# An antibody Fv against an ArsR family regulator

The binder covers a surface of helices, strands and loops, rich in both acidic and basic side chains, on an ArsR family transcriptional regulator from TACK group archaea. All structures and binding effects here are computed estimates, untested by experiment.

Target sequence: MSGDAVGETKVKILKALADPTRLQILEHLKDGERCVCELIPAVGKAQSTTSKHLDILYDAGIVDRRVEGRRTLYRVKNPKVFEVLKLIESIALEELMRVARALEEMKKLTEQATTS

Starting Fv: VH: EVQLQESGPSLVKPSQTLSLTCSVTGDSINVGYVSWIRKFPGNKLEYMGYIPSGGSAVYHPSLKSRISITRDTSKNQYYLQLNSVTTEDTATYYCARRKLKYWGQGTSVTVSS VL: DIVLTQSPATLSVTPGDSVSLSCRASQSVDDALHWYQQKSHESPRLLIKYVDSLLSGIPSRFSGSGSGTDFTLSINSVETEDFGMYFCQQSIQQIYTFGGGTKLEIK

Predicted starting complex, target first:
């Protein structure tokens, strides 16, 4: 296996995760597999749009699917994806807290200038 | 074997807060949901809400003003708080996982003066 | 909320009878309909997921059918261990709802 294949796969995974609807789909799959019938209303998109997002996740190796009767069931293939998303959330929270503190310090300085 | 067990007081007075614990054994709970369900006298079941391992809890609309579902992953425990209880909150309370495949034994809670 | 209406409320039968329990949804739940059994002093037990998929260890005398709004749980030749409460449950919404239950009791 060449190093190019791993790099390409890594980029494909990252691109597949970089969408709010696909993150929402993954959230609904945390408790186990779900049928497409459950995922469409959960994300509030048209069936064709939801299927397109599921195909992107499937093609990136993030989810698996199986047919059971007339229904298609999806599941997370490797639950490590949730650990990655948790770390990204932590980074996002730290940045938001830094901005919030910076804004609060600006507010204090403005209040001091108006009361002196 | 994944097992769930509910614990907490069996008697709570009206207007107080009901606090219950769900202890999970036999698996590390880093992924998935815990759901809380209650069964009223008369055999009616109500899905109260759930919390994913890495996200915000989702609640039944009728309860969202007074319910809180939280977790502590270091203890493999999940918590239910229900504020301002009335006698209508008398029920058997269950926690469940994996789309309600695994259930605890249930804990009976009576709300009475 | 999606209301699931189960009928009849009570079914009195003799062991060996075949029975059908009804669950009707107030709006379509597609195939996201599941069946539970709860015997006295026990927690609910998932029997059937997605209308007709029996869980491992569930006797083959149990079967499910239906789609959309009308669903049936069938028990072919009831055994004494089958008496208890039966509930349907929808998972099409994030907040699940259960039917009111059917009590299967000995005649």
């Amino acid at each position: 296996m060449s190093g190019d294949a791993v790099g390409e796969t890594k980029v494909k995974i990252l691109k597949a995760l970089a969408d709010p609807t696909r993150l929402q789909i993954l959230e609904h799959l945390k408790d186990g597999e779900r049928c497409v019938c459950e995922l469409i209303p959960a994300v509030g998109k048209a069936q064709s749009t939801t299927s397109k997002h599921l195909d992107i996740l499937y093609d990136a190796g993030i989810v698996d699917r199986r047919v059971e009767g007339r229904r298609t069931l999806y599941r997370v293939k490797n639950p490590k994806v949730f650990e990655v998303l948790k770390l990204i959330e932590s980074i996002a929270l730290e940045e938001l807290m830094r901005v919030a503190r910076a804004l609060e310090e600006m507010k204090k300085l403005t209040e001091q200038a108006t009361t002196s | 074997e994944v097992q769930l067990q509910e614990s907490g007081p069996s008697l709570v007075k009206p207007s107080q807060t009901l606090s219950l614990t769900c202890s999970v054994t036999g698996d590390s709970i880093n992924v998935g949901y815990v759901s809380w369900i209650r069964k009223f006298p008369g055999n009616k079941l109500e899905y109260m809400g759930y919390i994913p391992s890495g996200g915000s809890a989702v609640y039944h609309p009728s309860l969202k003003s007074r319910i809180s579902i939280t977790r502590d992953t270091s203890k493999n425990q999940y918590y239910l708080q229900l504020n301002s209880v009335t006698t209508e909150d008398t029920a058997t309370y269950y926690c469940a996982r994996r789309k309600l495949k695994y259930w605890g034994q249930g804990t009976s809670v009576t709300v009475s003066s | 909320d999606i209301v699931l209406t189960q009928s009849p409320a009570t079914l009195s039968v003799t062991p060996g009878d075949s029975v059908s329990l009804s669950c009707r949804a107030s709006q379509s739940v597609d195939d996201a309909l599941h069946w539970y059994q709860q015997k006295s002093h026990e927690s609910p037990r998932l029997l059937i997921k997605y209308v007709d998929s029996l869980l491992s260890g569930i006797p083959s005398r149990f079967s499910g059918s239906g789609s959309g709004t009308d669903f049936t749980l069938s028990i072919n030749s009831v055994e004494t261990e089958d008496f208890g409460m039966y509930f349907c449950q929808q998972s099409i919404q994030q907040i699940y709802t259960f039917g009111g239950g059917t009590k299967l009791e000995i005649k």

Numbering runs sequentially along each chain. Binder residues are marked heavy-chain or light-chain; unmarked residues are the target's. Each mutant is compared with the parent, the best design so far.

## 1. CDR-L2

Does light-chain p.Tyr50Leu/p.Asp52Ser improve recognition of the target?

Result: No, predicted recognition worsens sharply, with no reliable pose. The parent's tyrosine lies against Cys35, Glu38, Arg71 and Leu73 and hydrogen-bonds to Glu38, while its aspartate pairs with Arg71. Removing both ring and charge probably undoes this anchor.

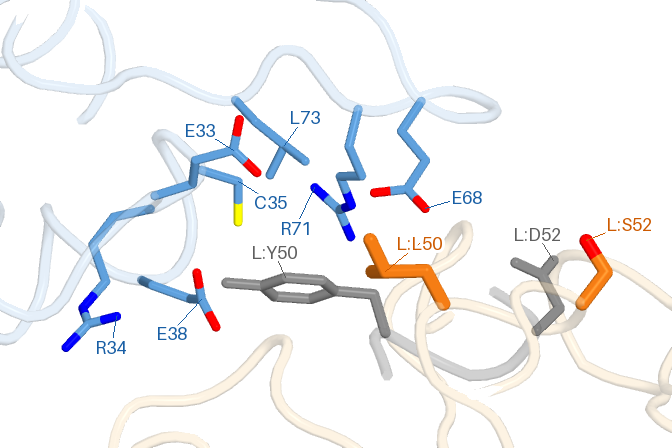
Light-chain p.Tyr50Leu/p.Asp52Ser near Cys35, Glu38 and Arg71, with old side chains gray, new ones orange and target residues blue. Each close-up shows one of several predicted models, with close polar atoms joined by dashes; only those that persist from model to model count as bonds in the text.

## 2. CDR-L3

What does light-chain p.Ile92Thr/p.Tyr96Asp do to affinity?

Result: It lowers predicted affinity. Threonine only grazes Cys37 and Pro41, where isoleucine packs, and aspartate loses the tyrosine's hydrogen bond to Arg34. Both replacements may be too short.

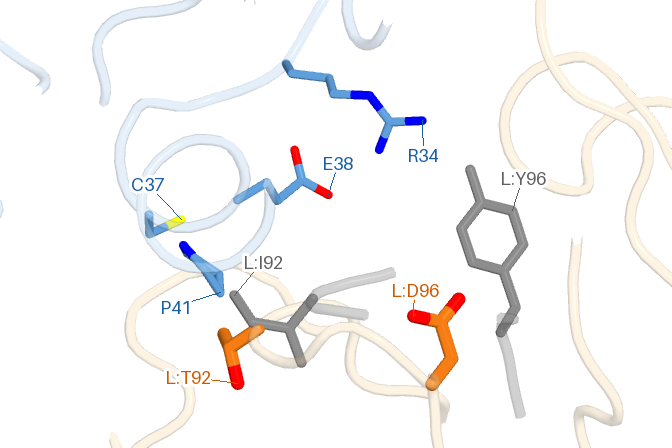
Light-chain p.Ile92Thr/p.Tyr96Asp near Arg34, Cys37 and Pro41.

## 3. CDR-H1, H2 and H3

Suppose heavy-chain p.Tyr33Arg/p.Gly55Ser/p.Arg98Lys were present. Would binding be poorer?

Result: Yes, it is predicted to be poorer. The new arginine gains a salt bridge to Asp31 but approaches the like charge of Arg34 and lacks the tyrosine's bond to the Glu27 backbone. Serine bonds to Glu27, yet heavy-chain positions 98 and 99 lose their backbone bonds to Asp31.

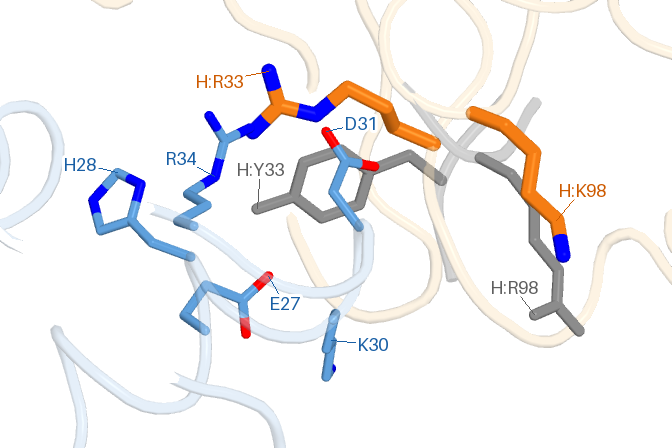
Heavy-chain p.Tyr33Arg/p.Arg98Lys near Glu27, Asp31 and Arg34.

## 4. CDR-H1, H2 and L1

Does heavy-chain p.Gly32Glu/p.Gly54Leu with light-chain p.Asp31Ser improve recognition?

Result: No, modelled recognition worsens. Glutamate trades a backbone bond with Lys30 for a salt bridge to Lys86, and leucine reaches Glu27. Neutral serine gives up salt bridges to Arg70 and Arg71, which may outweigh those gains.

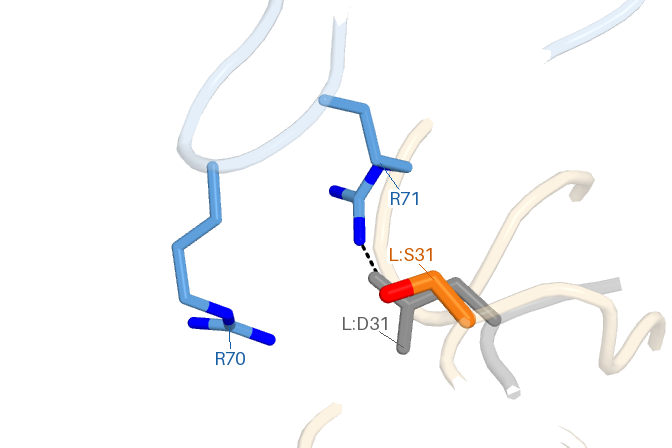
Light-chain p.Asp31Ser near Arg70 and Arg71.

## 5. CDR-L1 and L3

How does light-chain p.Asp30Ile/p.Ser91Gly/p.Tyr96Ile affect affinity?

Result: Predicted affinity drops steeply, and no dependable pose emerges. The original residues respectively touch Cys37, bond to Glu38 and bond to Arg34. Glycine and isoleucine lack the hydroxyls for those bonds, a plausible cause.

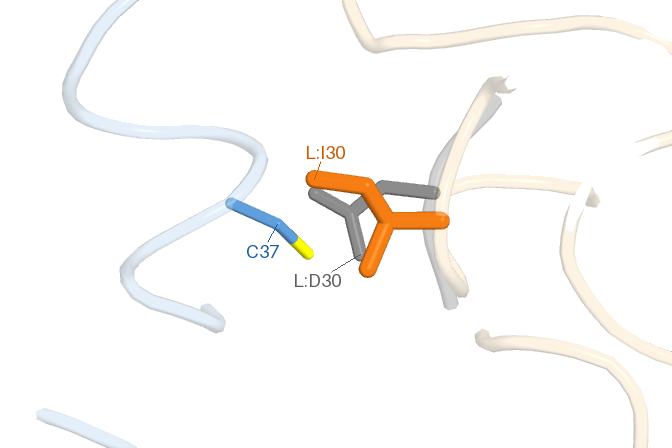
Light-chain p.Asp30Ile near Cys37.

## 6. CDR-H1, L1 and L3

With heavy-chain p.Gly32Thr and light-chain p.Asp30Phe/p.Tyr96Leu, would the Fv be a poorer binder?

Result: Yes, a poorer one in the model. Phenylalanine meets Pro41 instead of Cys37, threonine loses glycine's backbone bond to Lys30, and leucine loses the bond to Arg34. The pose shifts, loosening CDR-H3's hold on Asp31.

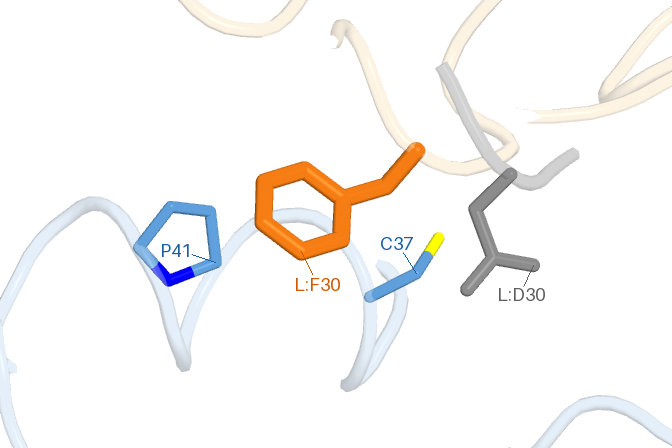
Light-chain p.Asp30Phe near Cys37 and Pro41.

## 7. CDR-H1 and H3

Does heavy-chain p.Asn30Asp/p.Lys99Gln improve recognition?

Result: Yes, predicted recognition improves, and this mutant becomes the parent. Lysine pairs with Glu38 but sits close to positive Arg34. Glutamine gives up that salt bridge, keeps the packing on Asp31 and Arg34, and bonds to the backbone of Gly32 and Glu33. Those bonds and reduced repulsion may explain the gain, though the aspartate, without a steady contact here, could contribute.

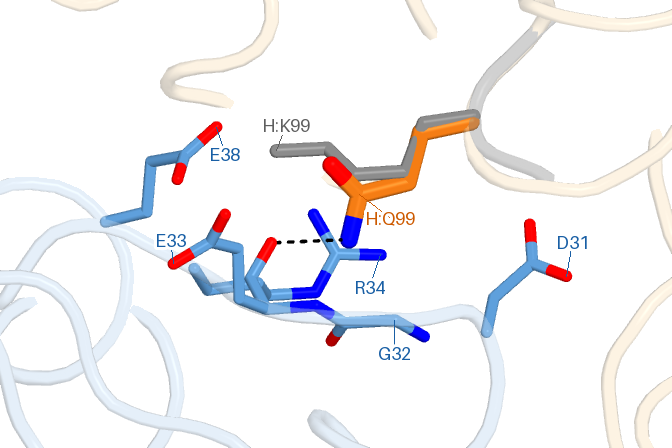
Heavy-chain p.Lys99Gln near Gly32, Glu33, Arg34 and Glu38.

## 8. CDR-H2 and H3

What does heavy-chain p.Gly54Leu/p.Gln99Arg do to affinity?

Result: It lowers computed affinity. Leucine adds packing on Lys86 and Glu89. Arginine restores the Glu38 salt bridge but loses the Gly32 bond and again puts positive charge beside Arg34, suggesting that the bridge is not worth its cost.

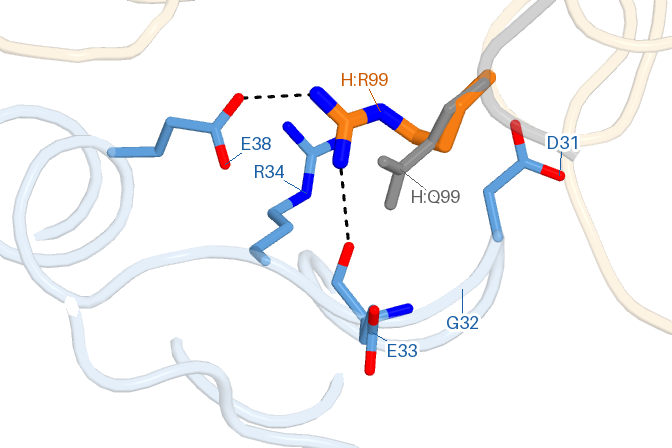
Heavy-chain p.Gln99Arg near Gly32, Arg34 and Glu38.

## 9. CDR-L1 and L3

Suppose light-chain p.Asp30Glu/p.Asp31Asn/p.Ser91Ile were present. Would binding be poorer?

Result: Yes, far poorer by prediction, with no trustworthy pose. Glutamate lengthens the side chain touching Cys37, asparagine removes the charge facing Arg70 and Arg71, and isoleucine cannot make serine's bond to Glu38. The last two seem the likelier causes.

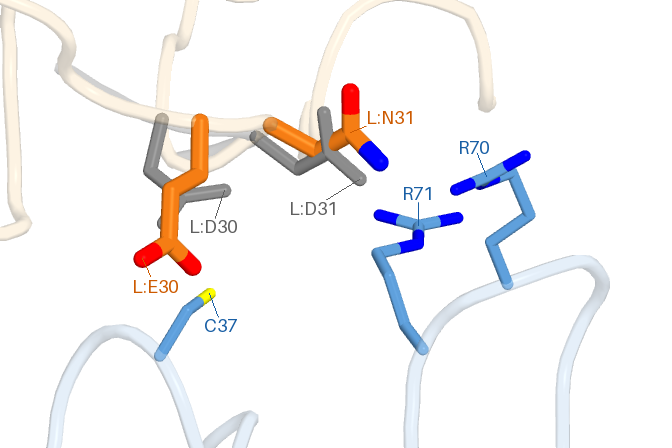
Light-chain p.Asp30Glu/p.Asp31Asn near Cys37, Arg70 and Arg71.

## 10. CDR-L1 and L3

Does light-chain p.Asp31Gly/p.Ala32Val/p.Gln94Leu improve recognition?

Result: No, predicted recognition is much worse and the pose uncertain. Glycine removes the acid facing Arg70 and Arg71, and valine may crowd Glu38, where alanine fits. The replaced glutamine only brushes His28.

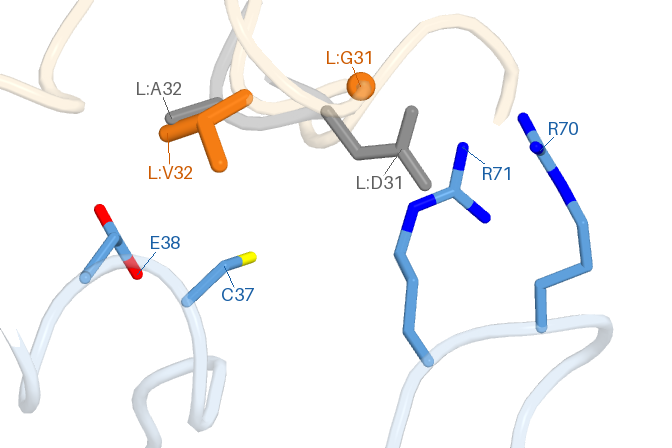
Light-chain p.Asp31Gly/p.Ala32Val near Glu38, Arg70 and Arg71.

## 11. CDR-H1 and L3

How does heavy-chain p.Tyr33Arg with light-chain p.Ile92Leu affect affinity?

Result: It leaves predicted affinity about unchanged, and the parent stays. Arginine again gains the Asp31 salt bridge while nearing Arg34 and losing the Glu27 bond, effects that may cancel. Leucine keeps Pro41 but releases Cys37.

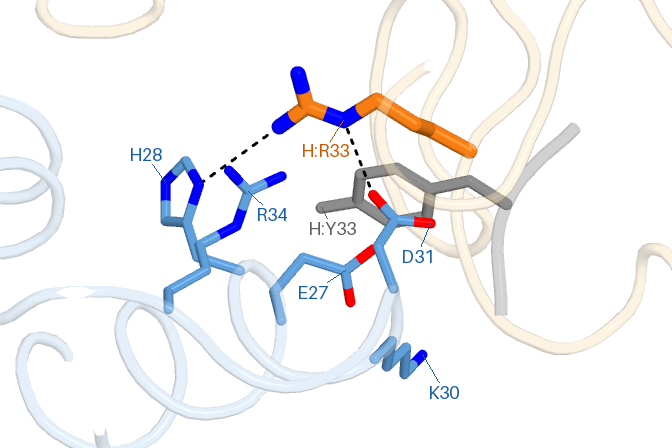
Heavy-chain p.Tyr33Arg near Glu27, Asp31 and Arg34.

## 12. CDR-H1, L1 and L3

With heavy-chain p.Tyr33Trp and light-chain p.Asp30Gln/p.Ile92Phe, would the Fv be a poorer binder?

Result: No, a better one in the model, and it becomes the parent. Tryptophan keeps the tyrosine's bonds to Glu27 and Asp31 while its larger ring adds packing on His28 and Arg34. Glutamine still touches Cys37, and phenylalanine rests on Pro41 alone. The broader ring may help, but no change is isolated.

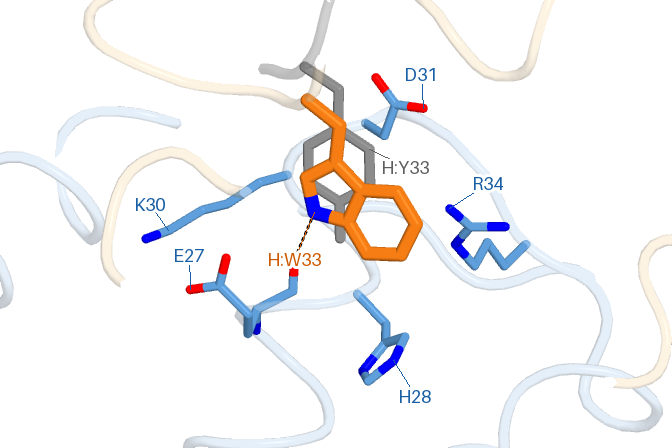
Heavy-chain p.Tyr33Trp near Glu27, His28, Asp31 and Arg34.

## 13. CDR-H3 and L3

Does heavy-chain p.Gln99Met with light-chain p.Phe92Leu improve recognition?

Result: No, modelled recognition worsens, although leucine touches both Cys37 and Pro41. Methionine loses glutamine's packing on Asp31 and its bonds to Gly32 and Glu33, suggesting that this position needs hydrogen bonding as well as neutrality.

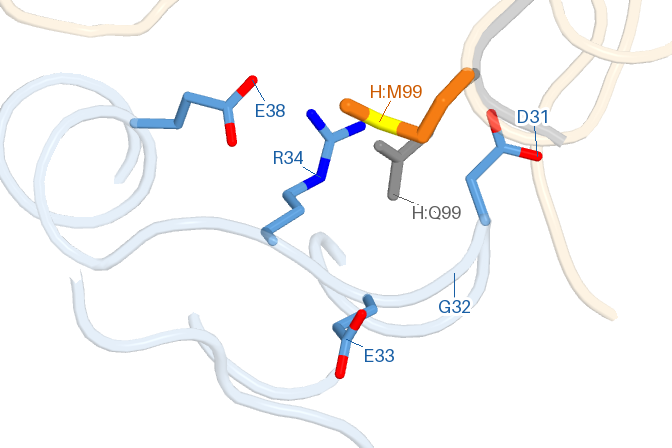
Heavy-chain p.Gln99Met near Asp31, Gly32 and Glu33.

## 14. CDR-H1

What does heavy-chain p.Val31Glu/p.Val34Gln do to affinity?

Result: It raises predicted affinity, and both changes carry forward. Glutamate abandons valine's packing on Lys30 and Phe82, and neither new residue steadily touches the target. Heavy-chain Gly54 gains a bond to Lys30 as heavy-chain Ser53 loses one. The contacts do not explain the improvement.

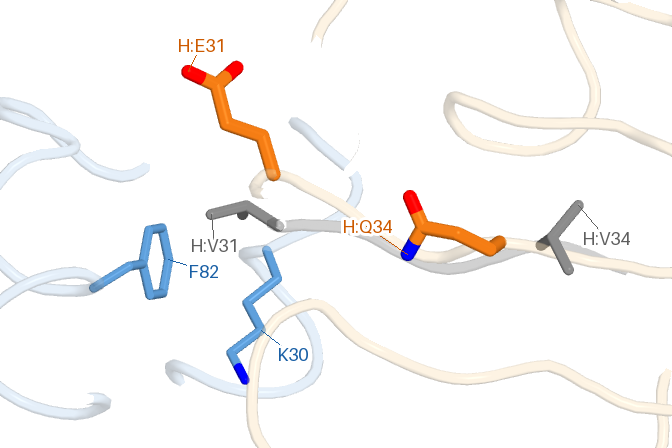
Heavy-chain p.Val31Glu/p.Val34Gln with target Lys30 and Phe82.

## 15. Light-chain framework, CDR-L2 and L3

Suppose light-chain p.Lys49Arg/p.Tyr50Glu/p.Tyr96Phe were present. Would binding be poorer?

Result: Yes, it is predicted to be far poorer, without a credible pose. The replaced lysine only skims Glu33. Glutamate, however, swaps a well-packed ring for a charge that probably repels Glu38, and phenylalanine lacks the hydroxyl for bonding to Arg34.

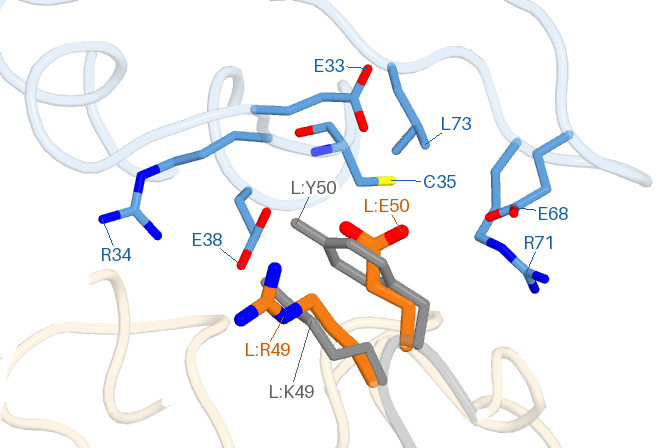
Light-chain p.Lys49Arg/p.Tyr50Glu laid onto the parent's pose, near Glu33, Glu38 and Arg71.

## 16. CDR-H2 and L3

Does heavy-chain p.Gly54Ser/p.Gly55His with light-chain p.Phe92Glu improve recognition?

Result: No, predicted recognition worsens greatly. Serine bonds to Lys30 in place of glycine's backbone, histidine loses the bond to Glu89, and glutamate still touches Pro41. The loop may need its glycines, and charge may suit proline poorly, but the contacts hardly account for so large a fall.

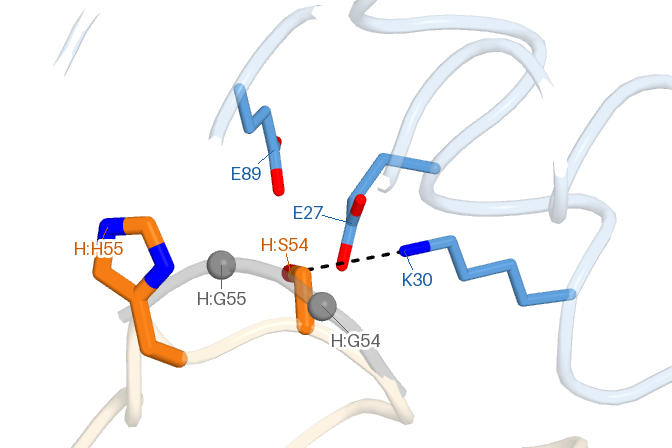
Heavy-chain p.Gly54Ser/p.Gly55His near Glu27, Lys30 and Glu89.

## Which design is best?

Mutant 14 is predicted to bind far better than the start, with a confidently modelled interface. It carries heavy-chain p.Asn30Asp/p.Val31Glu/p.Tyr33Trp/p.Val34Gln/p.Lys99Gln and light-chain p.Asp30Gln/p.Ile92Phe. In this model, heavy-chain Asp30 pairs with Lys86.

Final Fv: VH: EVQLQESGPSLVKPSQTLSLTCSVTGDSIDEGWQSWIRKFPGNKLEYMGYIPSGGSAVYHPSLKSRISITRDTSKNQYYLQLNSVTTEDTATYYCARRQLKYWGQGTSVTVSS VL: DIVLTQSPATLSVTPGDSVSLSCRASQSVQDALHWYQQKSHESPRLLIKYVDSLLSGIPSRFSGSGSGTDFTLSINSVETEDFGMYFCQQSFQQIYTFGGGTKLEIK

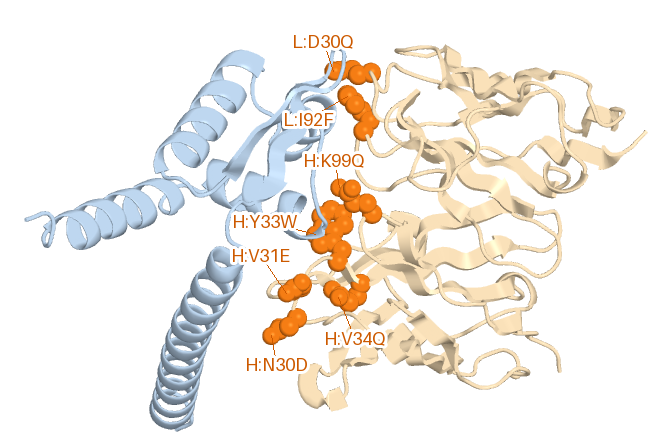
The final complex, with the target pale blue, the binder pale orange and side chains that differ from the start as orange spheres.

## What does this target want?

Every mutant combines changes, so preferences at single positions are inferences.

The predictions favor an aromatic ring with a hydroxyl, light-chain Tyr50, among Cys35, Glu38, Arg71 and Leu73. They favor acids at light-chain 31 and 52 facing the Arg70–Arg71 pair, and hydroxyls at light-chain 91 and 96 for Glu38 and Arg34. Light-chain 92 appears to suit a large hydrophobe against Pro41.

Along the stretch from Glu27 to Arg34, they favor a broad ring at heavy-chain 33 and a neutral amide at heavy-chain 99 that bonds to the target's backbone. They disfavor positive charge at heavy-chain 99, replacing the glycines at heavy-chain 32, 54 and 55, and stripping the light chain of its polar anchors.